Tuning an antibody Fv against a NIPSNAP family protein

This site asks one binder to satisfy several kinds of chemistry at once. The target, a NIPSNAP family protein from Oscillospiraceae, presents helices rich in aromatic and charged side chains beside a strand with exposed backbone hydrogen-bonding groups. An antibody must cover the nonpolar surfaces while leaving the polar groups with suitable partners.

The target sequence is: MYELRIYHINPGKLDLVVQRFEQHTFHIFERLGIQVVDFWVDCSGDDTLYYIVKWADKAEMDEKWGLFVDDAEWKAAYADSEKDGETVHTIENHLMERLAGAPQNWA

The starting Fv is: VH: EVQLVQSGRGLVRPGGSLRLSCAASGFTFRTSPMSWVRQGPGMGLEWVSTIYNNGGSTYYVDSVKGRFTISRDNSKDTLFLHMTSLRAEDTAVYYCAKVTNYEAQRYTLDSWGQGTLVTVSS VL: DIVMTQSPSTLSASVGDRVTITCRASQSLFIFLAWYQQKPGKAPKLLMYKASYLHTGVPSRFSGSGSGTEFTLTISSLQTDDFATYYCQKIVGTPWTFGPGTKVEIK

Co-folded model of the target and the binder:
């Protein structure tokens, strides 16, 4: 099971969110065993971050997101990143399955 | 303008069934999670159920698990709550609501329907 | 399960008064608490999210503060439109539990 996550970021806050990911979120995902496929930013210059997470099932997804939002390092980084206003306006997510028989074409 | 227009039946006997609907407009329905919240007579608000934007995950308050089913039809921008084995304590005004997600299921209910009264009595 | 409480359960006040409503959680929510206003016979309206951010269109006389287990909603100068019941909600994940409500009545 896969989850596409789309961060709709407030104007001028993209670099701040990217810095939070680079300095904290990537490491936190690894420490918690949250398996990410990859991360992308929007090519058109919109303040939008994309990433895909691989989940074994709904139970893992719910457990790991719970651990993530309770994480002390994440809480401190999140609070610091928002000291001058809200960074992410909304998050859109989609639960997905791979097409049957689709090859895995990247690593 | 976000609008959530509710319909459904209002009166049911104990043990009966009822299906509530909520028609959405003014936003991209298929990308927003949706919730049901109820309020008993003279009571506070109780979260009942939430559904992911594609229906891939559903959540229920313990008191309705196994009796209520939340569903959505993204082709018709409509949310549903199918209620079975109804009890007197299910008597309430039922609100549908649009969810805004801030991070990892941190959900607020930023737009609400007008409410549908469901009365369960003999 | 996280237990939500509110105090006071009922508050009598006059137009122009400063009103403070408290919400408490049995476990830390960090900043993930929302406030709603409900008038009799009407659907609730979102007032505040993430403890301190005003929802669009909410008058600036409303403010929120707190983190962890204790949160406050303040109305700096009560208006006739503000006589209503106020609910907090934990928004850290399932279940998305509401507090029991605080009714603000005209004195």
């Amino acid at each position: 099971m896969y989850e596409l996550r789309i961060y709709h970021i407030n104007p001028g806050k993209l670099d701040l969110v990217v810095q939070r990911f680079e300095q904290h979120t990537f490491h936190i995902f690894e420490r918690l065993g949250i398996q990410v496929v990859d991360f992308w930013v929007d090519c058109s210059g919109d303040d939008t971050l994309y990433y895909i997470v691989k989940w074994a099932d709904k139970a893992e997804m719910d457990e790991k997101w719970g651990l993530f939002v309770d994480d002390a390092e994440w809480k401190a980084a999140y609070a610091d990143s928002e000291k001058d206003g809200e960074t992410v306006h909304t998050i859109e997510n989609h639960l997905m399955e791979r097409l049957a028989g689709a090859p895995q074409n990247w690593a | 303008e976000v609008q959530l227009v509710q319909s459904g039946r209002g009166l049911v006997r104990p043990g009966g069934s009822l299906r509530l609907s909520c028609a959405a407009s003014g936003f991209t329905f298929r990308t927003s999670p949706m919730s049901w919240v109820r309020q008993g007579p003279g009571m506070g608000l109780e979260w009942v159920s939430t559904i992911y934007n594609n229906g891939g995950s559903t959540y229920y308050v313990d008191s309705v698990k196994g009796r209520f089913t939340i569903s959505r039809d993204n082709s018709k921008d409509t949310l549903f709550l199918h209620m079975t084995s109804l009890r007197a304590e299910d008597t309430a005004v039922y609100y549908c609501a649009k969810v805004t997600n801030y991070e990892a299921q941190r959900y607020t209910l930023d737009s609400w329907g007008q409410g549908t009264l469901v009365t369960v009595s003999s | 399960d996280i237990v939500m409480t509110q105090s006071p359960s009922t508050l009598s006040a006059s137009v122009g008064d400063r009103v403070t409503i408290t919400c408490r959680a049995s476990q830390s929510l960090f900043i993930f608490l929302a406030w709603y206003q409900q008038k009799p016979g009407k659907a609730p309206k979102l007032l505040m999210y993430k403890a301190s951010y005003l929802h669009t269109g909410v008058p600036s006389r409303f403010s929120g503060s707190g983190s962890g287990t204790e949160f406050t909603l303040t109305i700096s100068s009560l208006q006739t439109d503000d006589f209503a019941t106020y609910y907090c909600q934990k928004i850290v994940g399932t279940p998305w539990t509401f507090g029991p409500g605080t009714k603000v009545e005209i004195k």

Binder residues carry HC for the heavy chain or LC for the light chain, and residues without a prefix belong to the target. Numbering runs sequentially along each chain, not by an antibody scheme. Every structure and outcome here is computed, and none comes from a laboratory measurement.

In the starting model, HC CDR-H3 pairs with the backbone of Ile91 and reaches Arg5 and Tyr7, while CDR-H2 spans Lys58, Asp62 and the strand from Asn93 to Leu95. LC CDR-L1 lies against Trp74, Lys75 and Tyr78, and CDR-L2 meets Glu82 and Glu86. Each variant is compared with the reference, the best design so far, which is initially this Fv.

LC Ile31Ser makes the modelled interaction much weaker. In CDR-L1, the isoleucine rests against Tyr78, whereas the serine variant cannot be placed reliably on the target. A small polar side chain is probably a poor cover for this aromatic ring. The reference stays.

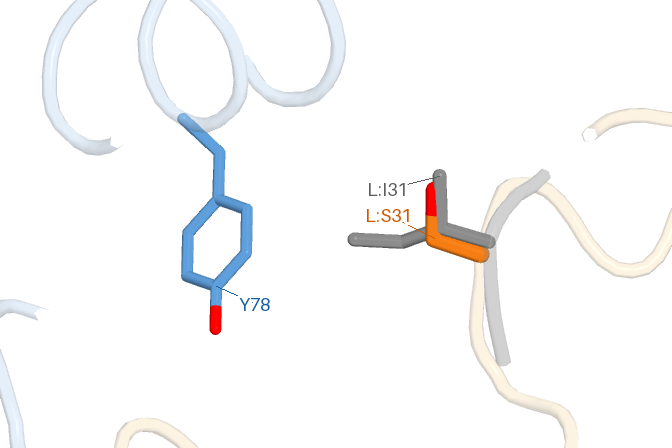
LC Ile31Ser beside Tyr78, with the variant laid onto the earlier design's pose, the old side chain gray, the new one orange and the target's residues blue. Throughout, dashed lines are the polar contacts of just the one model drawn; the text follows the consensus of the predictions, so the two can differ.

HC Thr100Ile strengthens the modelled interaction. The CDR-H3 threonine only grazes Thr90, but isoleucine settles against it, although LC Phe30 loses contact with Trp74. The larger, nonpolar side chain keeps the branched shape and plausibly fills spare room beside the strand. This variant becomes the reference.

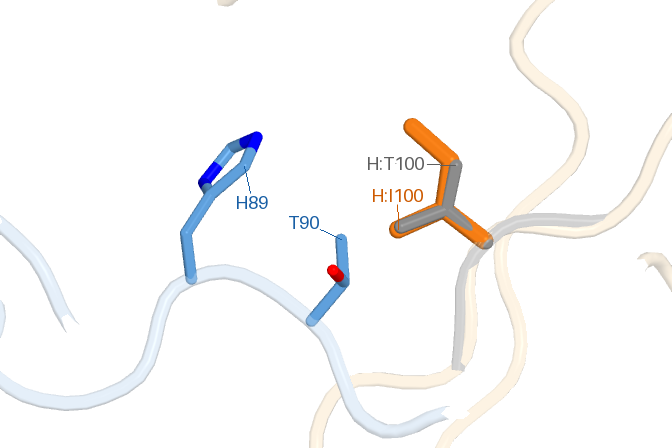
HC Thr100Ile with target residues His89 and Thr90.

With LC Phe30His, the modelled interaction is far weaker. The CDR-L1 phenylalanine touches both Lys75 and Tyr78, while histidine keeps only Lys75. Its smaller, more polar ring may cover this stretch of helix less well, and the edit is dropped.

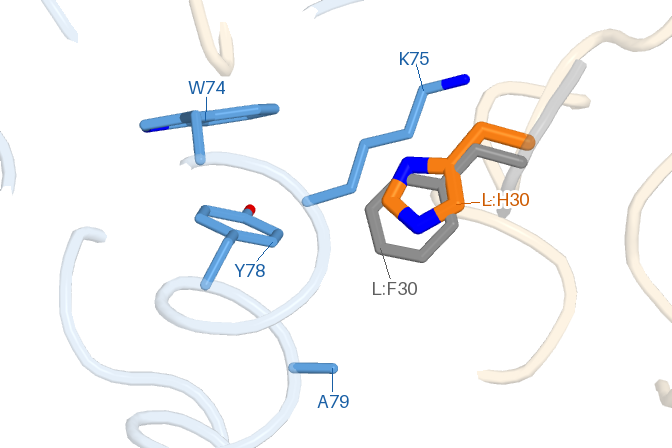
LC Phe30His with Trp74, Lys75, Tyr78 and Ala79.

HC Ser57Val with LC Phe30Val/Tyr53Arg weakens the modelled interaction greatly. In the reference, HC Ser57 in CDR-H2 touches Lys58, LC Phe30 meets Lys75 and Tyr78, and LC Tyr53 in CDR-L2 hydrogen-bonds to Glu82 and leans on Glu86. Arginine might seem suited to those acids, but the variant has no dependable pose to inspect, and no single edit can be blamed. None is kept.

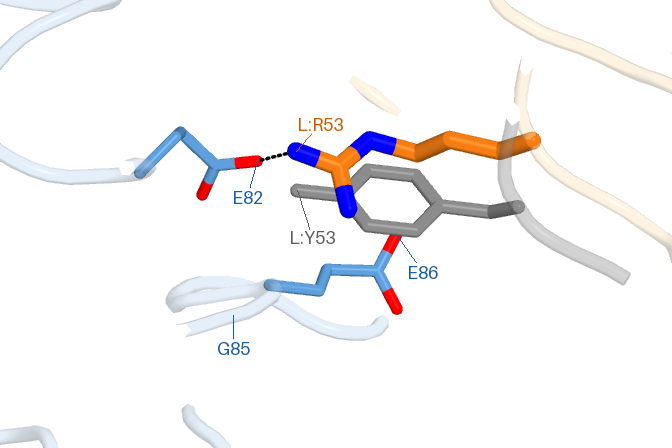
LC Tyr53Arg with Glu82, Gly85 and Glu86.

For LC Phe32Tyr, the modelled interaction falls sharply. Either ring at this CDR-L1 position lies against Trp74. The variant even adds a hydrogen bond from HC Asn101 to the Ile91 backbone and restores LC Phe30 contact with Trp74, so the contacts do not explain the loss. The added hydroxyl may be hard to accommodate here. The reference keeps phenylalanine.

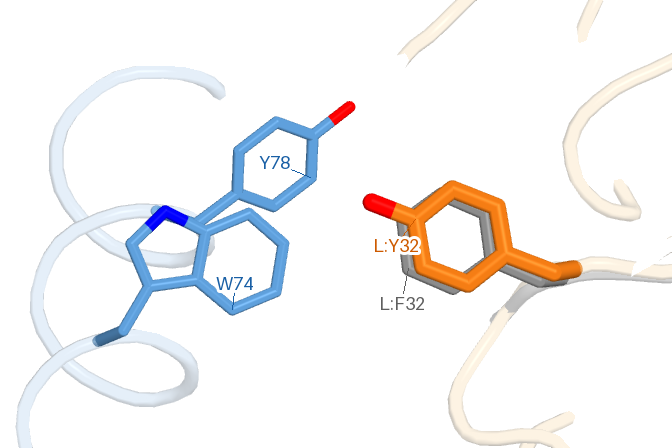
LC Phe32Tyr with Trp74 and Tyr78.

Combining HC Tyr102Val/Glu103Trp with LC Phe32Tyr leaves the modelled interaction much weaker, with no trustworthy placement of the Fv. In the reference CDR-H3, HC Tyr102 only brushes Glu86, His89 and Ile91. HC Glu103, however, forms a salt bridge with Arg5, hydrogen-bonds to Tyr7 and touches Trp74 and Ile91. Tryptophan cannot replace that charge, but the LC edit beside Trp74 is damaging on its own, so the cost of the HC edits is unknown. All are discarded.

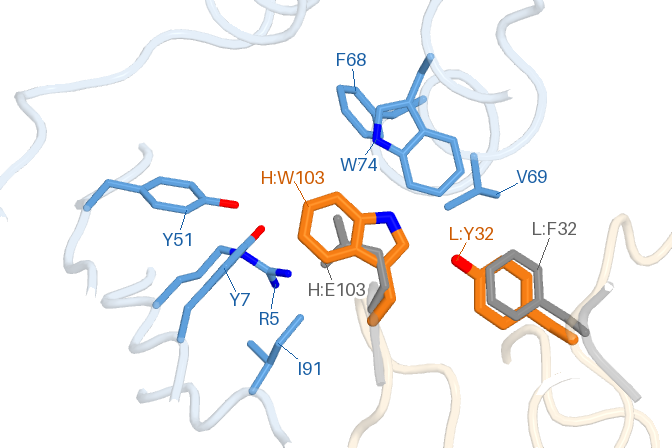
HC Glu103Trp and LC Phe32Tyr with Arg5, Tyr7, Phe68, Val69, Trp74 and Ile91.

HC Gly56Asn leaves the modelled interaction about the same. Asparagine gives this CDR-H2 position real contact with Leu95, which glycine scarcely reaches, and LC Phe30 regains Trp74. A polar amide against a leucine presumably offers little. The reference is unchanged.

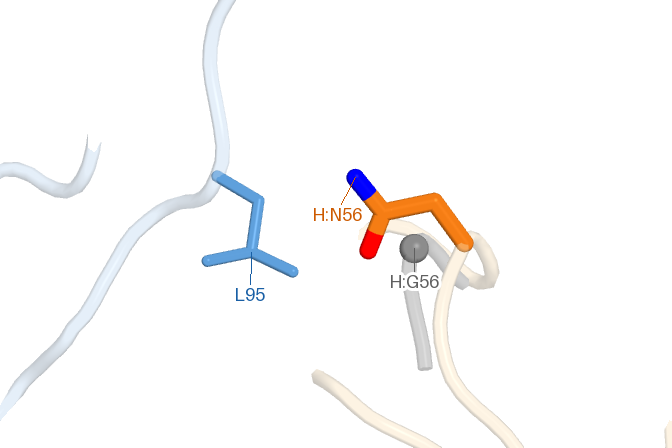
HC Gly56Asn next to Leu95.

After HC Asn101Met/Ala104Trp and LC Phe30Glu, the modelled interaction holds roughly steady. HC Met101 retains the side-chain contact and backbone pairing with Ile91, the latter requiring no particular side chain. In CDR-H3, HC Ala104 touches only Trp65, while tryptophan also reaches Asp62, Gly66 and Val69. LC Glu30 gives up Tyr78 but forms a salt bridge with Lys75.

Elsewhere, HC Glu103 gains Val69 and LC Tyr49 gains His89, while HC Tyr52 leaves Met61 and Leu95 and HC Asn53 loses its hydrogen bond to His94. Gains and losses may cancel. LC Phe30 thus appears replaceable in this setting, but the edits are not carried forward.

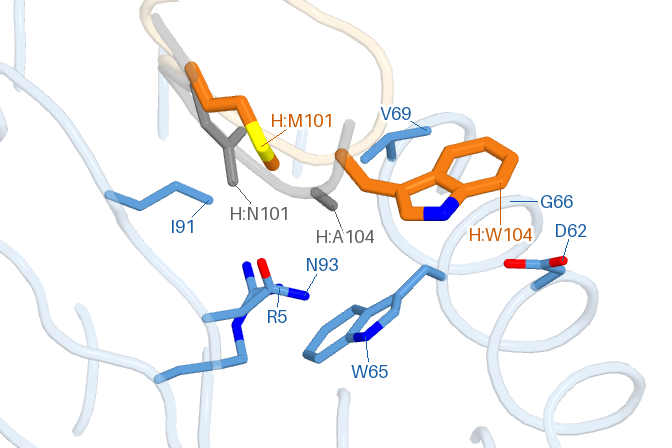
HC Ala104Trp and Asn101Met with Arg5, Asp62, Trp65, Gly66, Val69, Ile91 and Asn93.

HC Ala104Val together with LC Phe32Tyr/Tyr53His gives a far weaker modelled interaction. Valine adds Val69 to the Trp65 contact, but LC Tyr32 hardly reaches Trp74 or Tyr78, and LC His53 stays against Glu86 without the hydrogen bond to Glu82. HC Glu103 also loses its bonds to Arg5 and Tyr7, despite gains by HC Asn53 at His94 and HC Asn101 at Ile91. These polar losses could matter, though LC Phe32Tyr might suffice to explain the result. The reference stands.

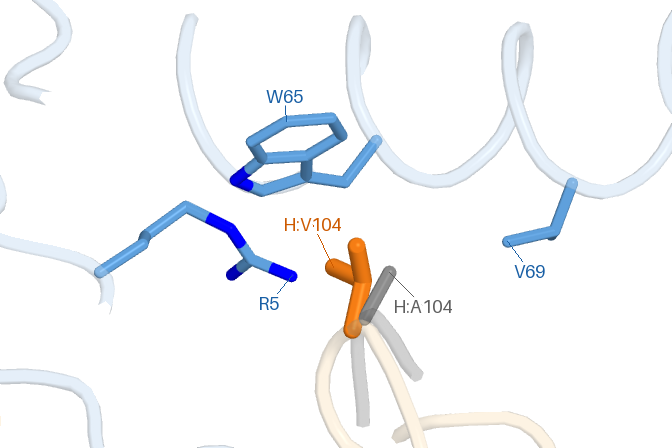
HC Ala104Val with Arg5, Trp65 and Val69.

With HC Asn54Pro/Asn101Ser and LC Tyr53Trp, the modelled interaction weakens severely. Proline in CDR-H2 touches Leu95 but cannot donate the hydrogen bond that asparagine makes to its backbone. HC Ser101 keeps the backbone pairing with Ile91 but loses the side-chain contact. LC Trp53 covers Gly85 and Glu86 and gives up the bond to Glu82. HC Thr31 also leaves Glu92, while HC Thr58 gains a hydrogen bond to Lys58. Each edit removes something, so the cause is unresolved, and the set is dropped.

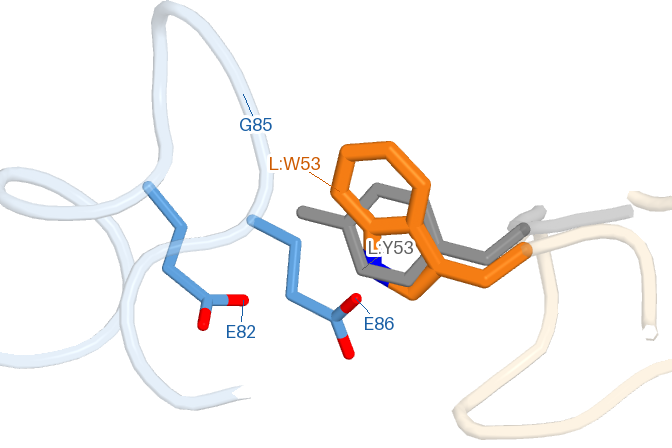
LC Tyr53Trp with Glu82, Gly85 and Glu86.

LC Ile31Val makes no appreciable difference to the modelled interaction. The shorter side chain only skims Tyr78, and LC Phe30 regains Trp74. Set beside the serine result, this suggests that a branched nonpolar residue matters more here than close contact with Tyr78. Isoleucine remains in the reference.

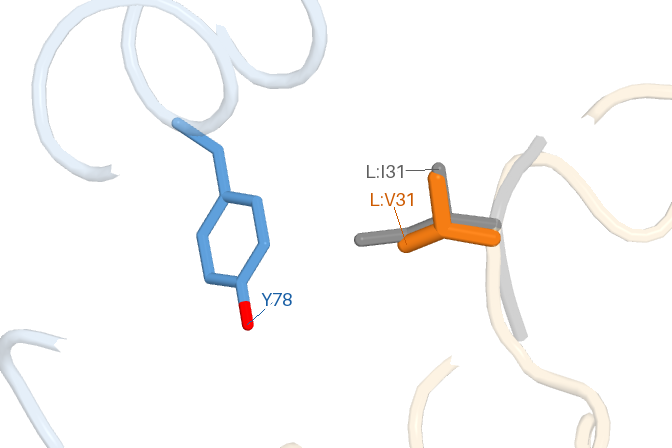
LC Ile31Val beside Tyr78.

Under LC Phe30Leu, the modelled interaction becomes much weaker. The reference ring lies against Lys75 and Tyr78, whereas the leucine variant finds no reliable pose. Nonpolar character alone seems insufficient. A flat ring may fit this helix better, with the earlier glutamate perhaps compensating through its salt bridge or its accompanying edits. Leucine is not adopted.

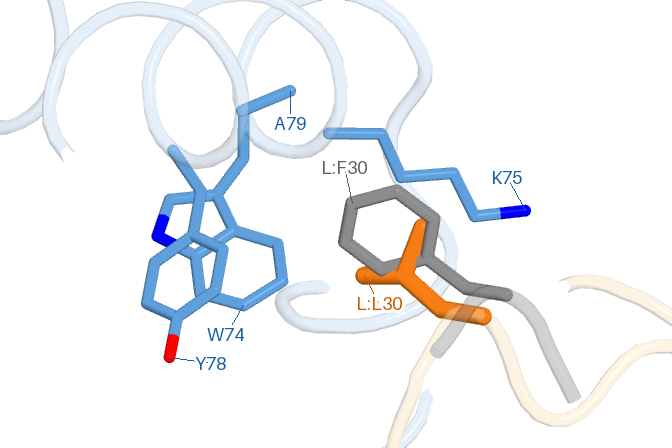
LC Phe30Leu with Trp74, Lys75, Tyr78 and Ala79.

HC Tyr52Leu/Ser57Lys plus LC Phe30Gln weakens the modelled interaction by a wide margin, and the pose is uncertain. The edits remove the CDR-H2 ring against Met61 and Leu95, put a positive charge at a position touching Lys58, and replace the ring beside Lys75 and Tyr78 with a neutral amide. Any of these could contribute, and the reference is retained.

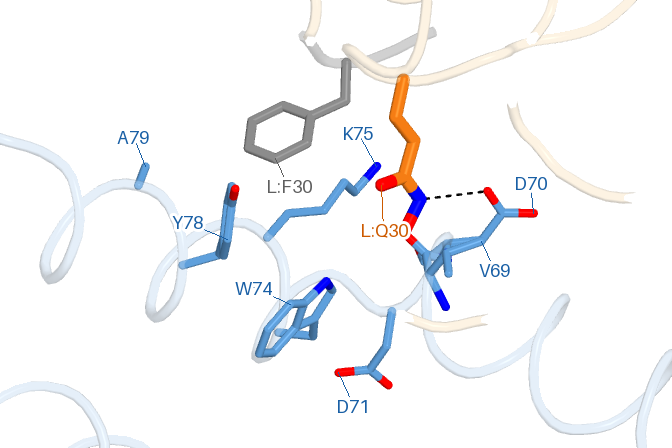
LC Phe30Gln with nearby target residues, including Trp74, Lys75 and Tyr78.

HC Arg106Ile makes the modelled interaction stronger. Both side chains at this CDR-H3 position touch Val69, but a compact hydrocarbon plausibly suits that neighbour better than a long, charged one. HC Ser57 gains a hydrogen bond to Asp62, HC Gln105 gains one to its backbone, and LC Val92 reaches Val69. Meanwhile HC Thr31 and HC Asn53 lose contacts with His94, and HC Tyr52 leaves Leu95. The variant is the new reference.

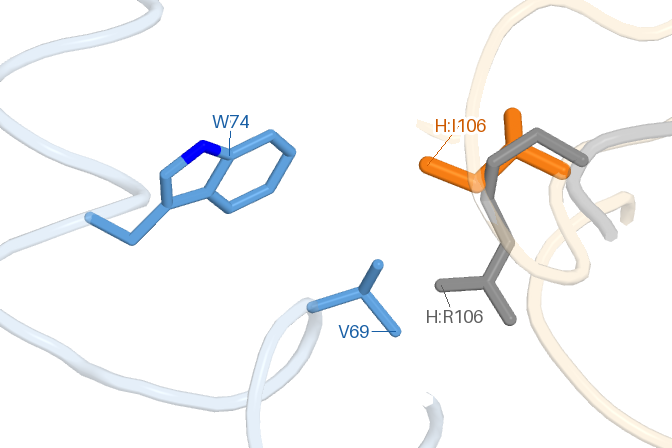
HC Arg106Ile with Val69 and Trp74.

For HC Tyr52Phe/Asn54Asp with LC Trp96Leu, the modelled interaction gets stronger. HC Tyr52 touches Met61, whereas phenylalanine merely grazes Asn93. HC Asn54 is by now only marginally near His94 and Leu95, and aspartate just brushes Leu95. Neither residue at LC position 96, in CDR-L3, contacts the target steadily. The HC Ser57 bond to Asp62 disappears, as do the HC Ile106 and LC Val92 contacts with Val69. The contacts do not account for the gain, and no edit can be credited alone. All three enter the reference.

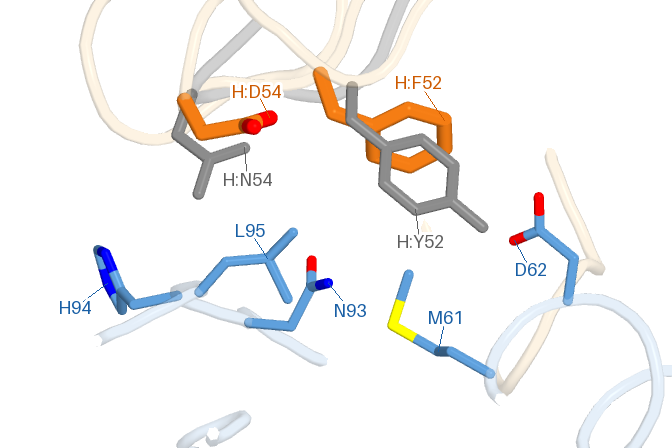
HC Asn54Asp and Tyr52Phe with Met61, Asp62, Asn93, His94 and Leu95.

The best design overall carries HC Tyr52Phe/Asn54Asp/Thr100Ile/Arg106Ile and LC Trp96Leu. Its modelled interaction is far stronger than that of the starting Fv, and its interface is predicted with confidence.

Its sequence is: VH: EVQLVQSGRGLVRPGGSLRLSCAASGFTFRTSPMSWVRQGPGMGLEWVSTIFNDGGSTYYVDSVKGRFTISRDNSKDTLFLHMTSLRAEDTAVYYCAKVINYEAQIYTLDSWGQGTLVTVSS VL: DIVMTQSPSTLSASVGDRVTITCRASQSLFIFLAWYQQKPGKAPKLLMYKASYLHTGVPSRFSGSGSGTEFTLTISSLQTDDFATYYCQKIVGTPLTFGPGTKVEIK

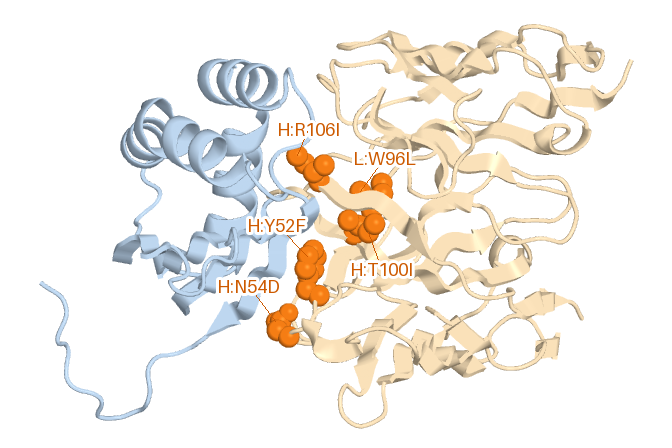
The whole final complex, with the target pale blue, the binder pale orange and the side chains that differ from the start as orange spheres.

The predictions favor a nonpolar CDR-L1 against Trp74, Lys75 and Tyr78, with phenylalanine at LC 30 and 32 and isoleucine or valine at LC 31. In CDR-H3 they favor isoleucine at HC 100 and 106, introduced beside Thr90 and Val69, although the Val69 contact does not persist. HC Phe52, HC Asp54 and LC Leu96 are supported only as a group.

A polar network accompanies every reference, though its parts are not tested singly. In the best model, HC Glu103 pairs with Arg5 and Tyr7, HC Asn101 and HC Asn53 bond to the strand backbone, and HC Tyr59 and HC Gln105 bond to Asp62. LC Lys50, flanked by the hydrogen-bonding LC Tyr49 and LC Tyr53, answers Glu82 and Glu86.

The predictions argue against serine at LC 31, tyrosine at LC 32, and histidine or leucine at LC 30. Extra contact alone is a poor guide: this target appears to favor well-fitted nonpolar side chains with their polar neighbours still paired.